Q: A tryptophan sits among glutamates on one helix of the target, a putative NAD(P)H nitroreductase from Myxococcia. The binder is a nanobody, and both chains are numbered sequentially.

Target: MMSDRPVSEEDLRALFENANWAPTHGLTEPWRFKIYRGEARAKLADALAMLYETALPAEDQKEGKADKLREMARLAPVVILVCMERQKVEKIRELEEIESVACAVQNMHLTAASRGLGAFWSTPPFIYKPEMNEWLGLEEKDRCLGIFYLGYPAEGQKWPKGRRRSVDGKLEFIDT

Starting nanobody: EVQLVESGGGLVQAGGSLRLSCVASGISLRKSLLAWYRQPPGNERDWVATIGIKVTRYADSVKGRFTVSRDNAKNTLYLQMNSLEPEDTATYYCWDFNNVIWGQGTLVTVSS

Structure prediction before any mutation:
Amino acid sequence: MMSDRPVSEEDLRALFENANWAPTHGLTEPWRFKIYRGEARAKLADALAMLYETALPAEDQKEGKADKLREMARLAPVVILVCMERQKVEKIRELEEIESVACAVQNMHLTAASRGLGAFWSTPPFIYKPEMNEWLGLEEKDRCLGIFYLGYPAEGQKWPKGRRRSVDGKLEFIDT
Amino acid sequence: EVQLVESGGGLVQAGGSLRLSCVASGISLRKSLLAWYRQPPGNERDWVATIGIKVTRYADSVKGRFTVSRDNAKNTLYLQMNSLEPEDTATYYCWDFNNVIWGQGTLVTVSS
């Protein structure tokens, strides 16, 4: 549950400054952010819902999902489309540039948490369709990598604690 | 004033053809992602086709029968509808994703 409380310019600046320190092979710095606030969110909400319905095959669609996309984009005070600008020479592998953008988004998550903000990085399948690129005016080799929702908790609420299974099962030490 | 105006609708017998046009004024369609939708009588608005710079996609119900195209010089979106069926009866709307605007619609009636 997000409040409609505006996110301060100071908090937004910190978010993007920290994103800009993500590791980036070849210093390509491929992250690009399209930031929607205020009335612009209504137009974004409609576009996302309609792209969901038109870019995904009908059999891959779920009832109510387009409405939920529309609702979320209107609810969050800041909605960010996370994009990757592919380096023009293409000497750095695409996977590494995608990974670099993900690191930038992780820095945004950590910054948001440190400031009492909640963040949710949504990657519904239609995001990767060519229609998304064309709608955003991205070059064919560039990519949209998801929707980042940002806001304070609703009045009187706290963000729920996350959970993870033990890291122990995810480690393999090789000492020899 | 910014608007999209559809034309070319009318009454046609099953198996026939129609070409719809959507002319934009006050905005340019040149770089827009555009779509056709249709609303059958008493029903919700359904997606028909999408066209961008390199993207073209069709709903399964019209694939092979309908062709979407655009003429940027005339600032116009087209829908060529062939092998029309009574189920194609609807008001057809054009949509511009980038300018966030609908046309007013043009009625297509397909008789048996």
């Amino acid at each position: 549950m997000m409040s409609d409380r505006p996110v301060s310019e100071e908090d937004l600046r910190a978010l993007f400054e920290n994103a800009n320190w993500a590791p980036t092979h070849g210093l390509t710095e491929p992250w690009r952010f399209k930031i929607y606030r205020g009335e612009a969110r209504a137009k974004l909400a409609d576009a996302l819902a309609m792209l969901y319905e038109t870019a995904l095959p009908a059999e891959d669609q779920k009832e109510g999902k387009a409405d939920k996309l529309r609702e979320m984009a209107r609810l969050a005070p800041v909605v960010i489309l996370v994009c990757m600008e592919r380096q023009k020479v293409e000497k750095i592998r695409e996977l590494e540039e995608i990974e670099s953008v993900a690191c930038a988004v992780q820095n945004m998550h950590l910054t948001a948490a440190s400031r009492g903000l909640g963040a949710f990085w949504s990657t519904p399948p239609f995001i990767y369709k060519p229609e998304m690129n064309e709608w955003l005016g991205l070059e064919e080799k560039d990519r949209c990598l998801g929707i980042f929702y940002l806001g304070y908790p609703a009045e009187g609420q706290k963000w729920p604690k996350g959970r993870r299974r033990s890291v122990d099962g995810k480690l393999e030490f090789i000492d020899t | 004033e910014v608007q999209l105006v559809e034309s070319g609708g009318g009454l046609v017998q099953a198996g026939g053809s129609l070409r719809l046009s959507c002319v934009a004024s006050g905005i340019s369609l040149r770089k827009s992602l555009l779509a056709w939708y249709r609303q059958p009588p008493g029903n919700e608005r359904d997606w028909v086709a999408t066209i961008g710079i390199k993207v073209t996609r069709y709903a399964d119900s019209v694939k092979g029968r309908f062709t979407v195209s655009r003429d940027n010089a005339k600032n116009t979106l087209y829908l060529q509808m062939n092998s029309l069926e009574p189920e194609d009866t609807a008001t057809y709307y054009c949509w511009d994703f980038n300018n966030v605007i609908w046309g007013q619609g043009t009625l297509v009636t397909v008789s048996s």

What kind of evidence is there?

A: Every structure and binding effect here is computed, not measured. Each step is compared with the parent sequence, the best design so far.

Q: The nanobody's L33, in CDR1, rests against that tryptophan, W135, and the target's E131. Would L33M change predicted binding?

A: Yes, it weakens. Methionine keeps E131 but loses W135, so branched leucine may fit better, although the binder's T50 gains contact with the target's T54.

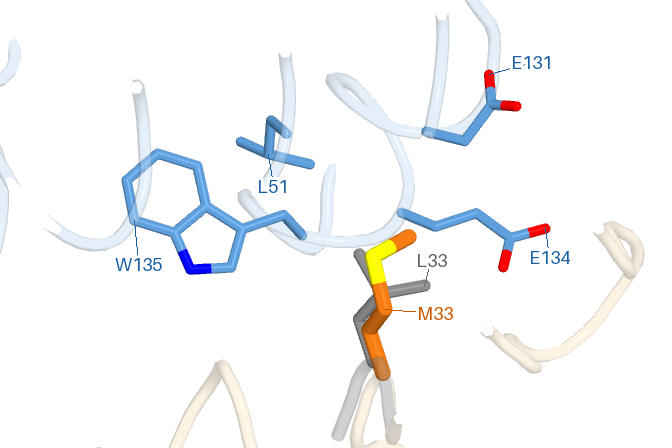
L33M beside target L51, E131, E134 and W135, with the old side chain gray, the new orange and the target blue. Each close-up shows one of several predicted models, with close polar atoms joined by dashes; a bond that most other predictions lack is treated as absent in the text.

Q: R57 in CDR2 packs and forms a salt bridge with the target's E131. Which way does predicted affinity move with R57K?

A: Downward. Lysine keeps both interactions, so the contacts don't explain it. Arginine's broader charged group may suit the carboxylate better.

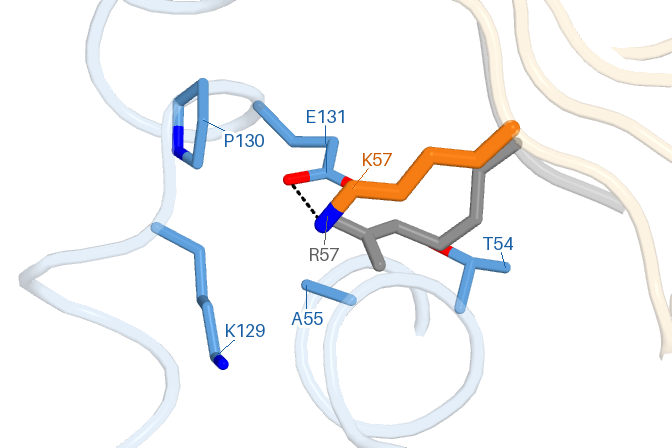
R57K near target T54, A55, K129, P130 and E131.

Q: Neither S32 in CDR1 nor T56 in CDR2 touches the target consistently. Does S32N with T56A help or harm modelled binding?

A: It harms it greatly. The replacements make no lasting contact either, leaving the cause unclear.

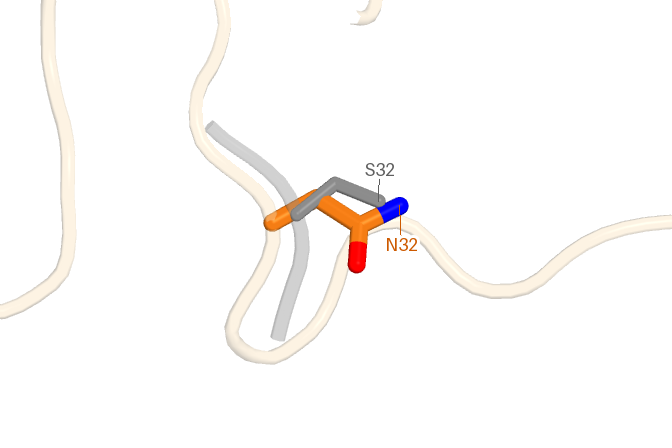
S32N, with no target residue near enough to draw.

Q: F97 in CDR3 lies against the target's M50 and L51, and its backbone hydrogen-bonds to W135. How is predicted binding affected by F97Y plus L33S, at the leucine touching E131 and W135?

A: Very negatively, and no reliable pose emerges. Both edits add polarity at hydrophobic contacts, and either could be responsible.

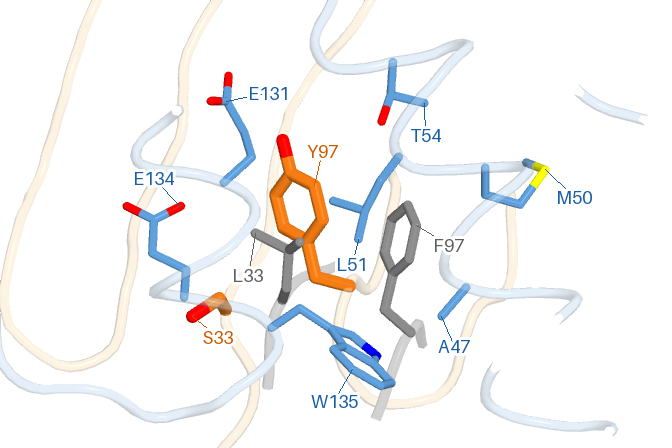
F97Y and L33S near target A47, M50, L51, T54, E131, E134 and W135.

Q: Would R57Y, at the salt bridge to the target's E131, alter expected binding?

A: Yes, it becomes far weaker, with no dependable placement. Tyrosine cannot supply the charge; given the lysine result, both arginine's charge and shape probably matter.

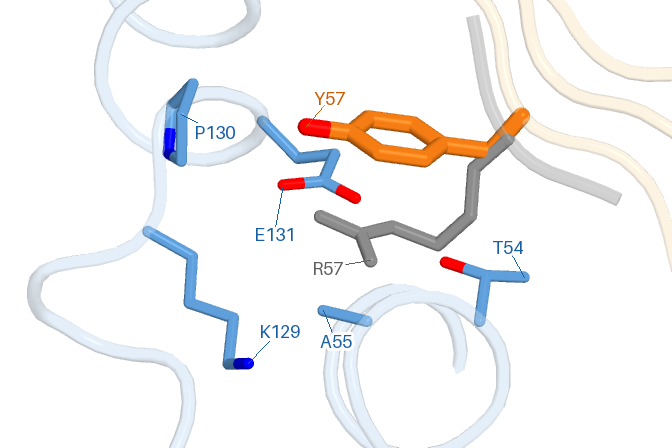
R57Y near target T54, A55, K129, P130 and E131.

Q: I53 in CDR2 bonds through its backbone to the target's E134, and N98 in CDR3 bonds to W135's backbone. Where does predicted affinity go with I53R and N98H?

A: Sharply down. Arginine keeps the E134 bond, but histidine only grazes W135. That lost hydrogen bond is a plausible cause, though the edits aren't separated.

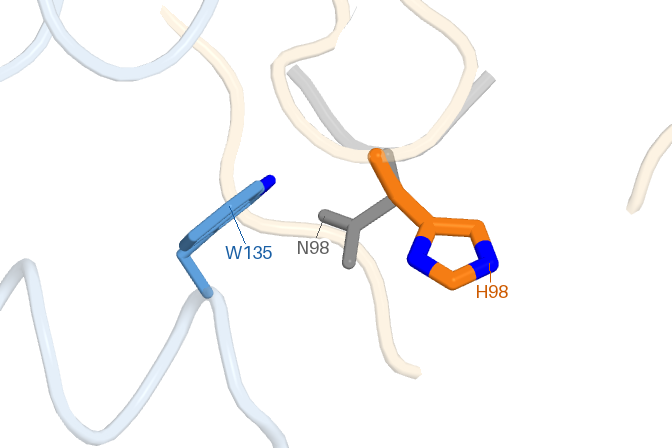
N98H beside target W135.

Q: Does F97L, at the ring touching the target's M50 and L51, help or harm computed binding?

A: It helps, and F97L enters the parent sequence. Leucine keeps those contacts and the backbone bond to W135, and adds T54. Framework Y37 leaves the target's M50 to hydrogen-bond with the backbone of E53 and T54, while the binder's D60 no longer sits near the like-charged E59. The smaller side chain may let the nanobody settle more snugly.

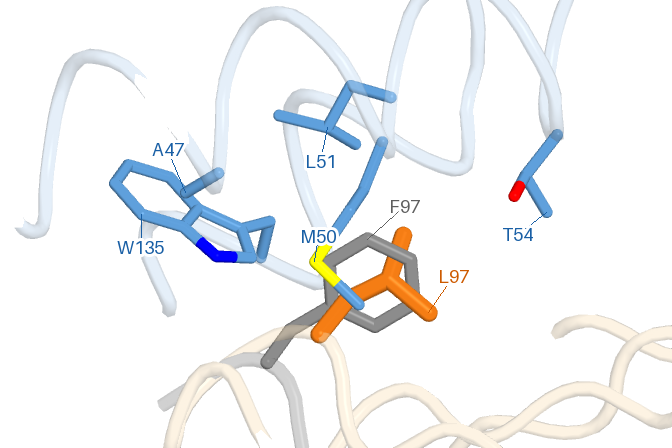
F97L among target A47, M50, L51, T54 and W135.

Q: The binder's T50, in CDR2, meets the target's T54. How does T50M affect predicted binding?

A: Very negatively. Methionine also reaches E131, but L33 loses that contact and Y37 leaves the target's E53. The longer chain probably displaces its neighbours.

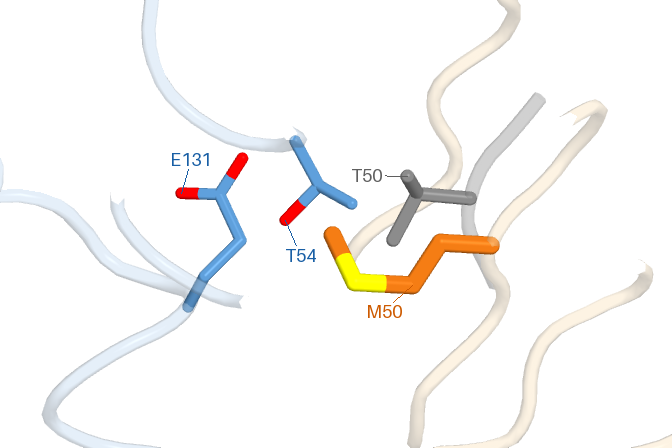
T50M beside target T54 and E131.

Q: L33 now touches the target's E131, and D96 in CDR3 just brushes its M50. Would L33F with D96S change modelled binding?

A: Yes, it is far weaker, and the pose is uncertain. The ring may crowd the interface, or the aspartate may support CDR3.

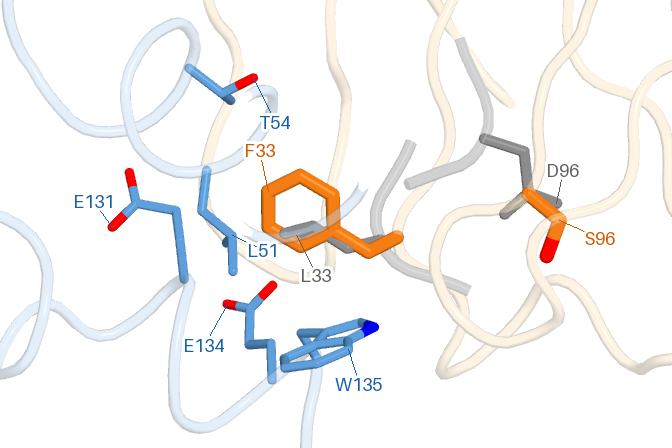
L33F and D96S near target L51, T54, E131, E134 and W135.

Q: The binder's I53 has only its backbone bond to E134, and T56 has no regular contact. Which way does predicted affinity move with I53R and T56I?

A: Upward, and both join the parent sequence. Arginine keeps that bond and reaches a target loop, lying against G137 and hydrogen-bonding to L138's backbone. I56 stays clear of the target. The extra reach could explain the gain, and casts suspicion on N98H earlier, but neither edit is isolated.

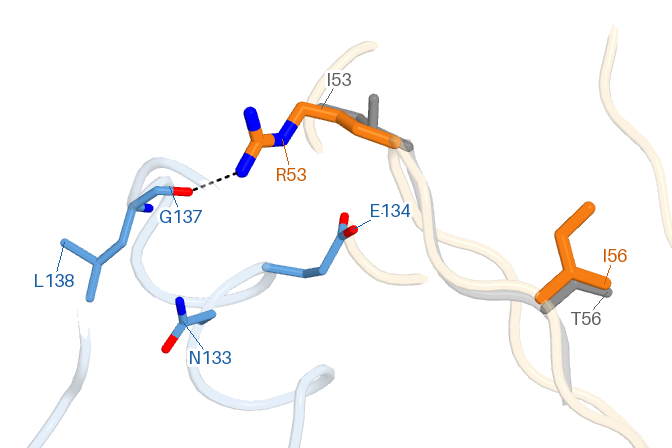
I53R and T56I near target N133, E134, G137 and L138.

Q: Does T50G with D96F help or harm expected binding, given their contact with the target's T54 and slight touch on M50, respectively?

A: It harms it badly, leaving no trustworthy pose. Glycine removes a packing side chain and phenylalanine adds bulk; either might disrupt the fit.

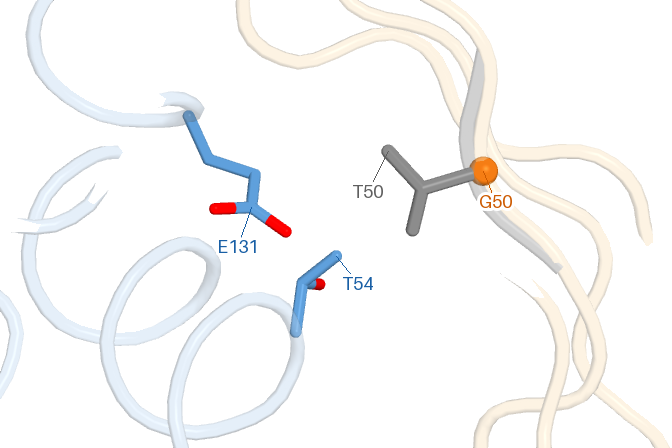
T50G, overlaid on the parent's pose, near target T54 and E131.

Q: V100 in CDR3 nestles against the target's K43, D46, A47 and M50. How is predicted binding affected by V100W plus T50Y, at the threonine facing T54?

A: Very negatively, with no clear docking position. One or both rings probably overfill space suited to compact residues.

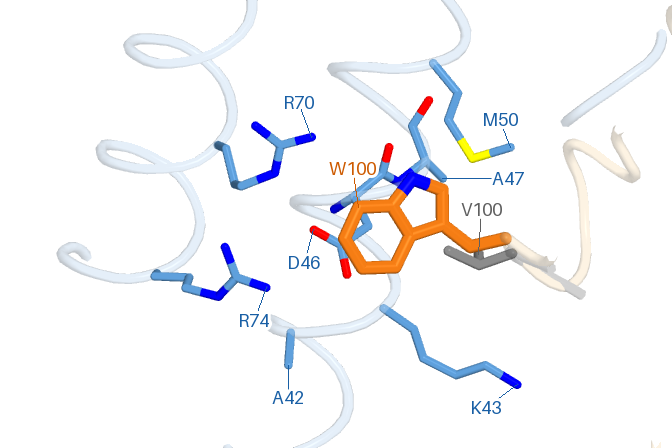
V100W, overlaid on the parent's pose, near target A42, K43, D46, A47, M50, R70 and R74.

Q: The binder's L33 touches E131, and its R53 engages E134, G137 and L138. Would L33R with R53V change computed binding?

A: Yes, it is much weaker, and the complex isn't reliably placed. Valine probably cannot reach the loop, and arginine may be too long or polar at position 33.

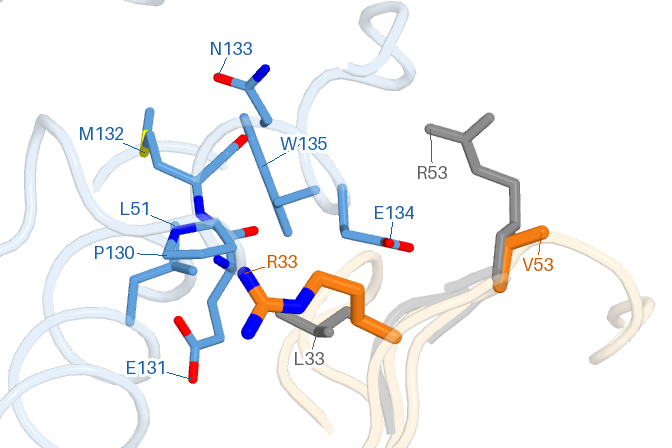
L33R and R53V, overlaid on the parent's pose, near target L51 and P130 through W135.

Q: N99 in CDR3 only skims the target's K43. Where does predicted affinity go with N99S?

A: Steeply down. Serine skims K43 too, but Y37 loses its packing on E53 and its bonds to T54, and the binder's D60 returns near E59. Asparagine may help shape CDR3 and so set the pose.

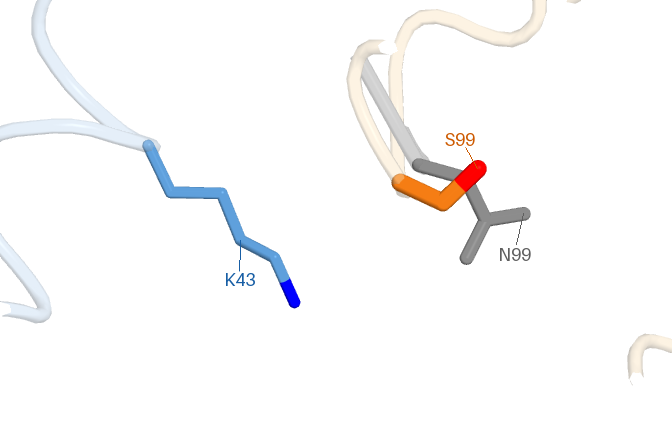
N99S beside target K43.

Q: V55 in CDR2 contacts the target's P130, E131 and E134, with a backbone bond to the last. Does V55I with T50M, opposite the target's T54, help or harm modelled binding?

A: It harms it greatly. Methionine still touches T54, but isoleucine loses P130 and the backbone bond, and Y37 loses its T54 bonds. T50M was already damaging alone, so V55I's share is unknown.

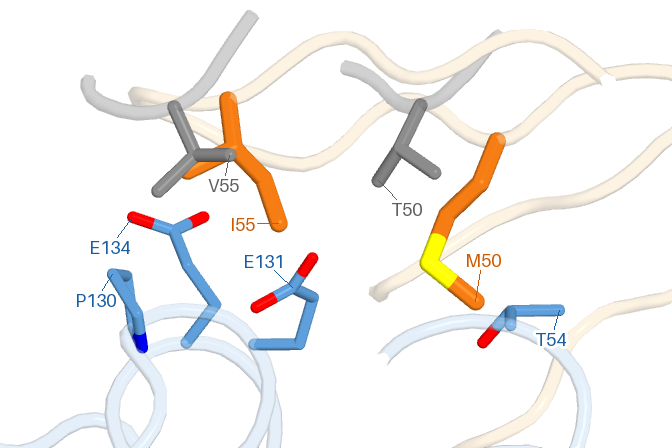
V55I and T50M near target T54, P130, E131 and E134.

Q: How is predicted binding affected by V100T, at the valine against the target's K43, D46, A47 and M50?

A: Very negatively. Threonine merely grazes K43, and Y37 again loses its T54 bonds. The shapes are similar, so swapping a methyl for a hydroxyl probably spoils hydrophobic packing.

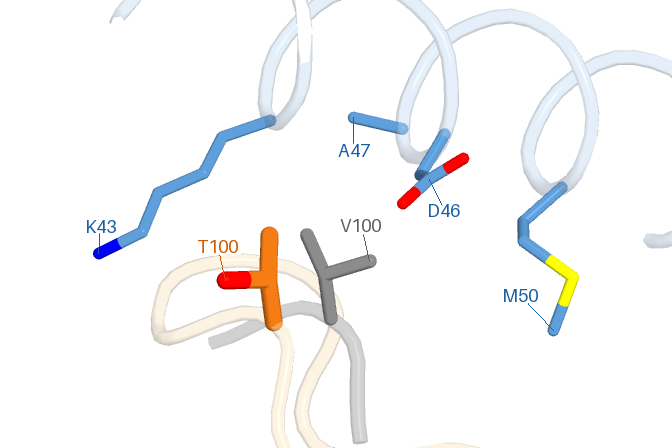
V100T near target K43, D46, A47 and M50.

Q: Which design is best overall?

A: The one carrying I53R, T56I and F97L, predicted to bind far better than the start.

Final nanobody: EVQLVESGGGLVQAGGSLRLSCVASGISLRKSLLAWYRQPPGNERDWVATIGRKVIRYADSVKGRFTVSRDNAKNTLYLQMNSLEPEDTATYYCWDLNNVIWGQGTLVTVSS

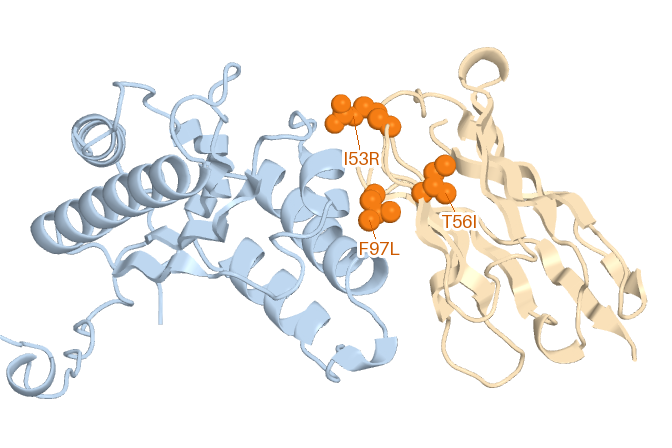
The final complex, target pale blue and nanobody pale orange, with changed side chains as orange spheres.

Q: What does this target want from a binder?

A: The predictions favor compact hydrophobic side chains on the target's helix from K43 to T54: leucine at binder position 97 and valine at 100, with W95 against M50. The binder's T50 and W47 meet the target's T54, while Y37 supplies hydrogen bonds and R45 pairs with E53.

Around the target's W135, they favor leucine at binder position 33, asparagine at 98, and CDR2 backbone bonds to E134, with valine at 55. The binder's R57 and K54 pair with E131 and E140, and its R53 reaches the loop between them.

They argue against extra bulk at binder position 50, polarity at 100 and replacing R57. Even a residue with little contact, such as N99, appears worth preserving.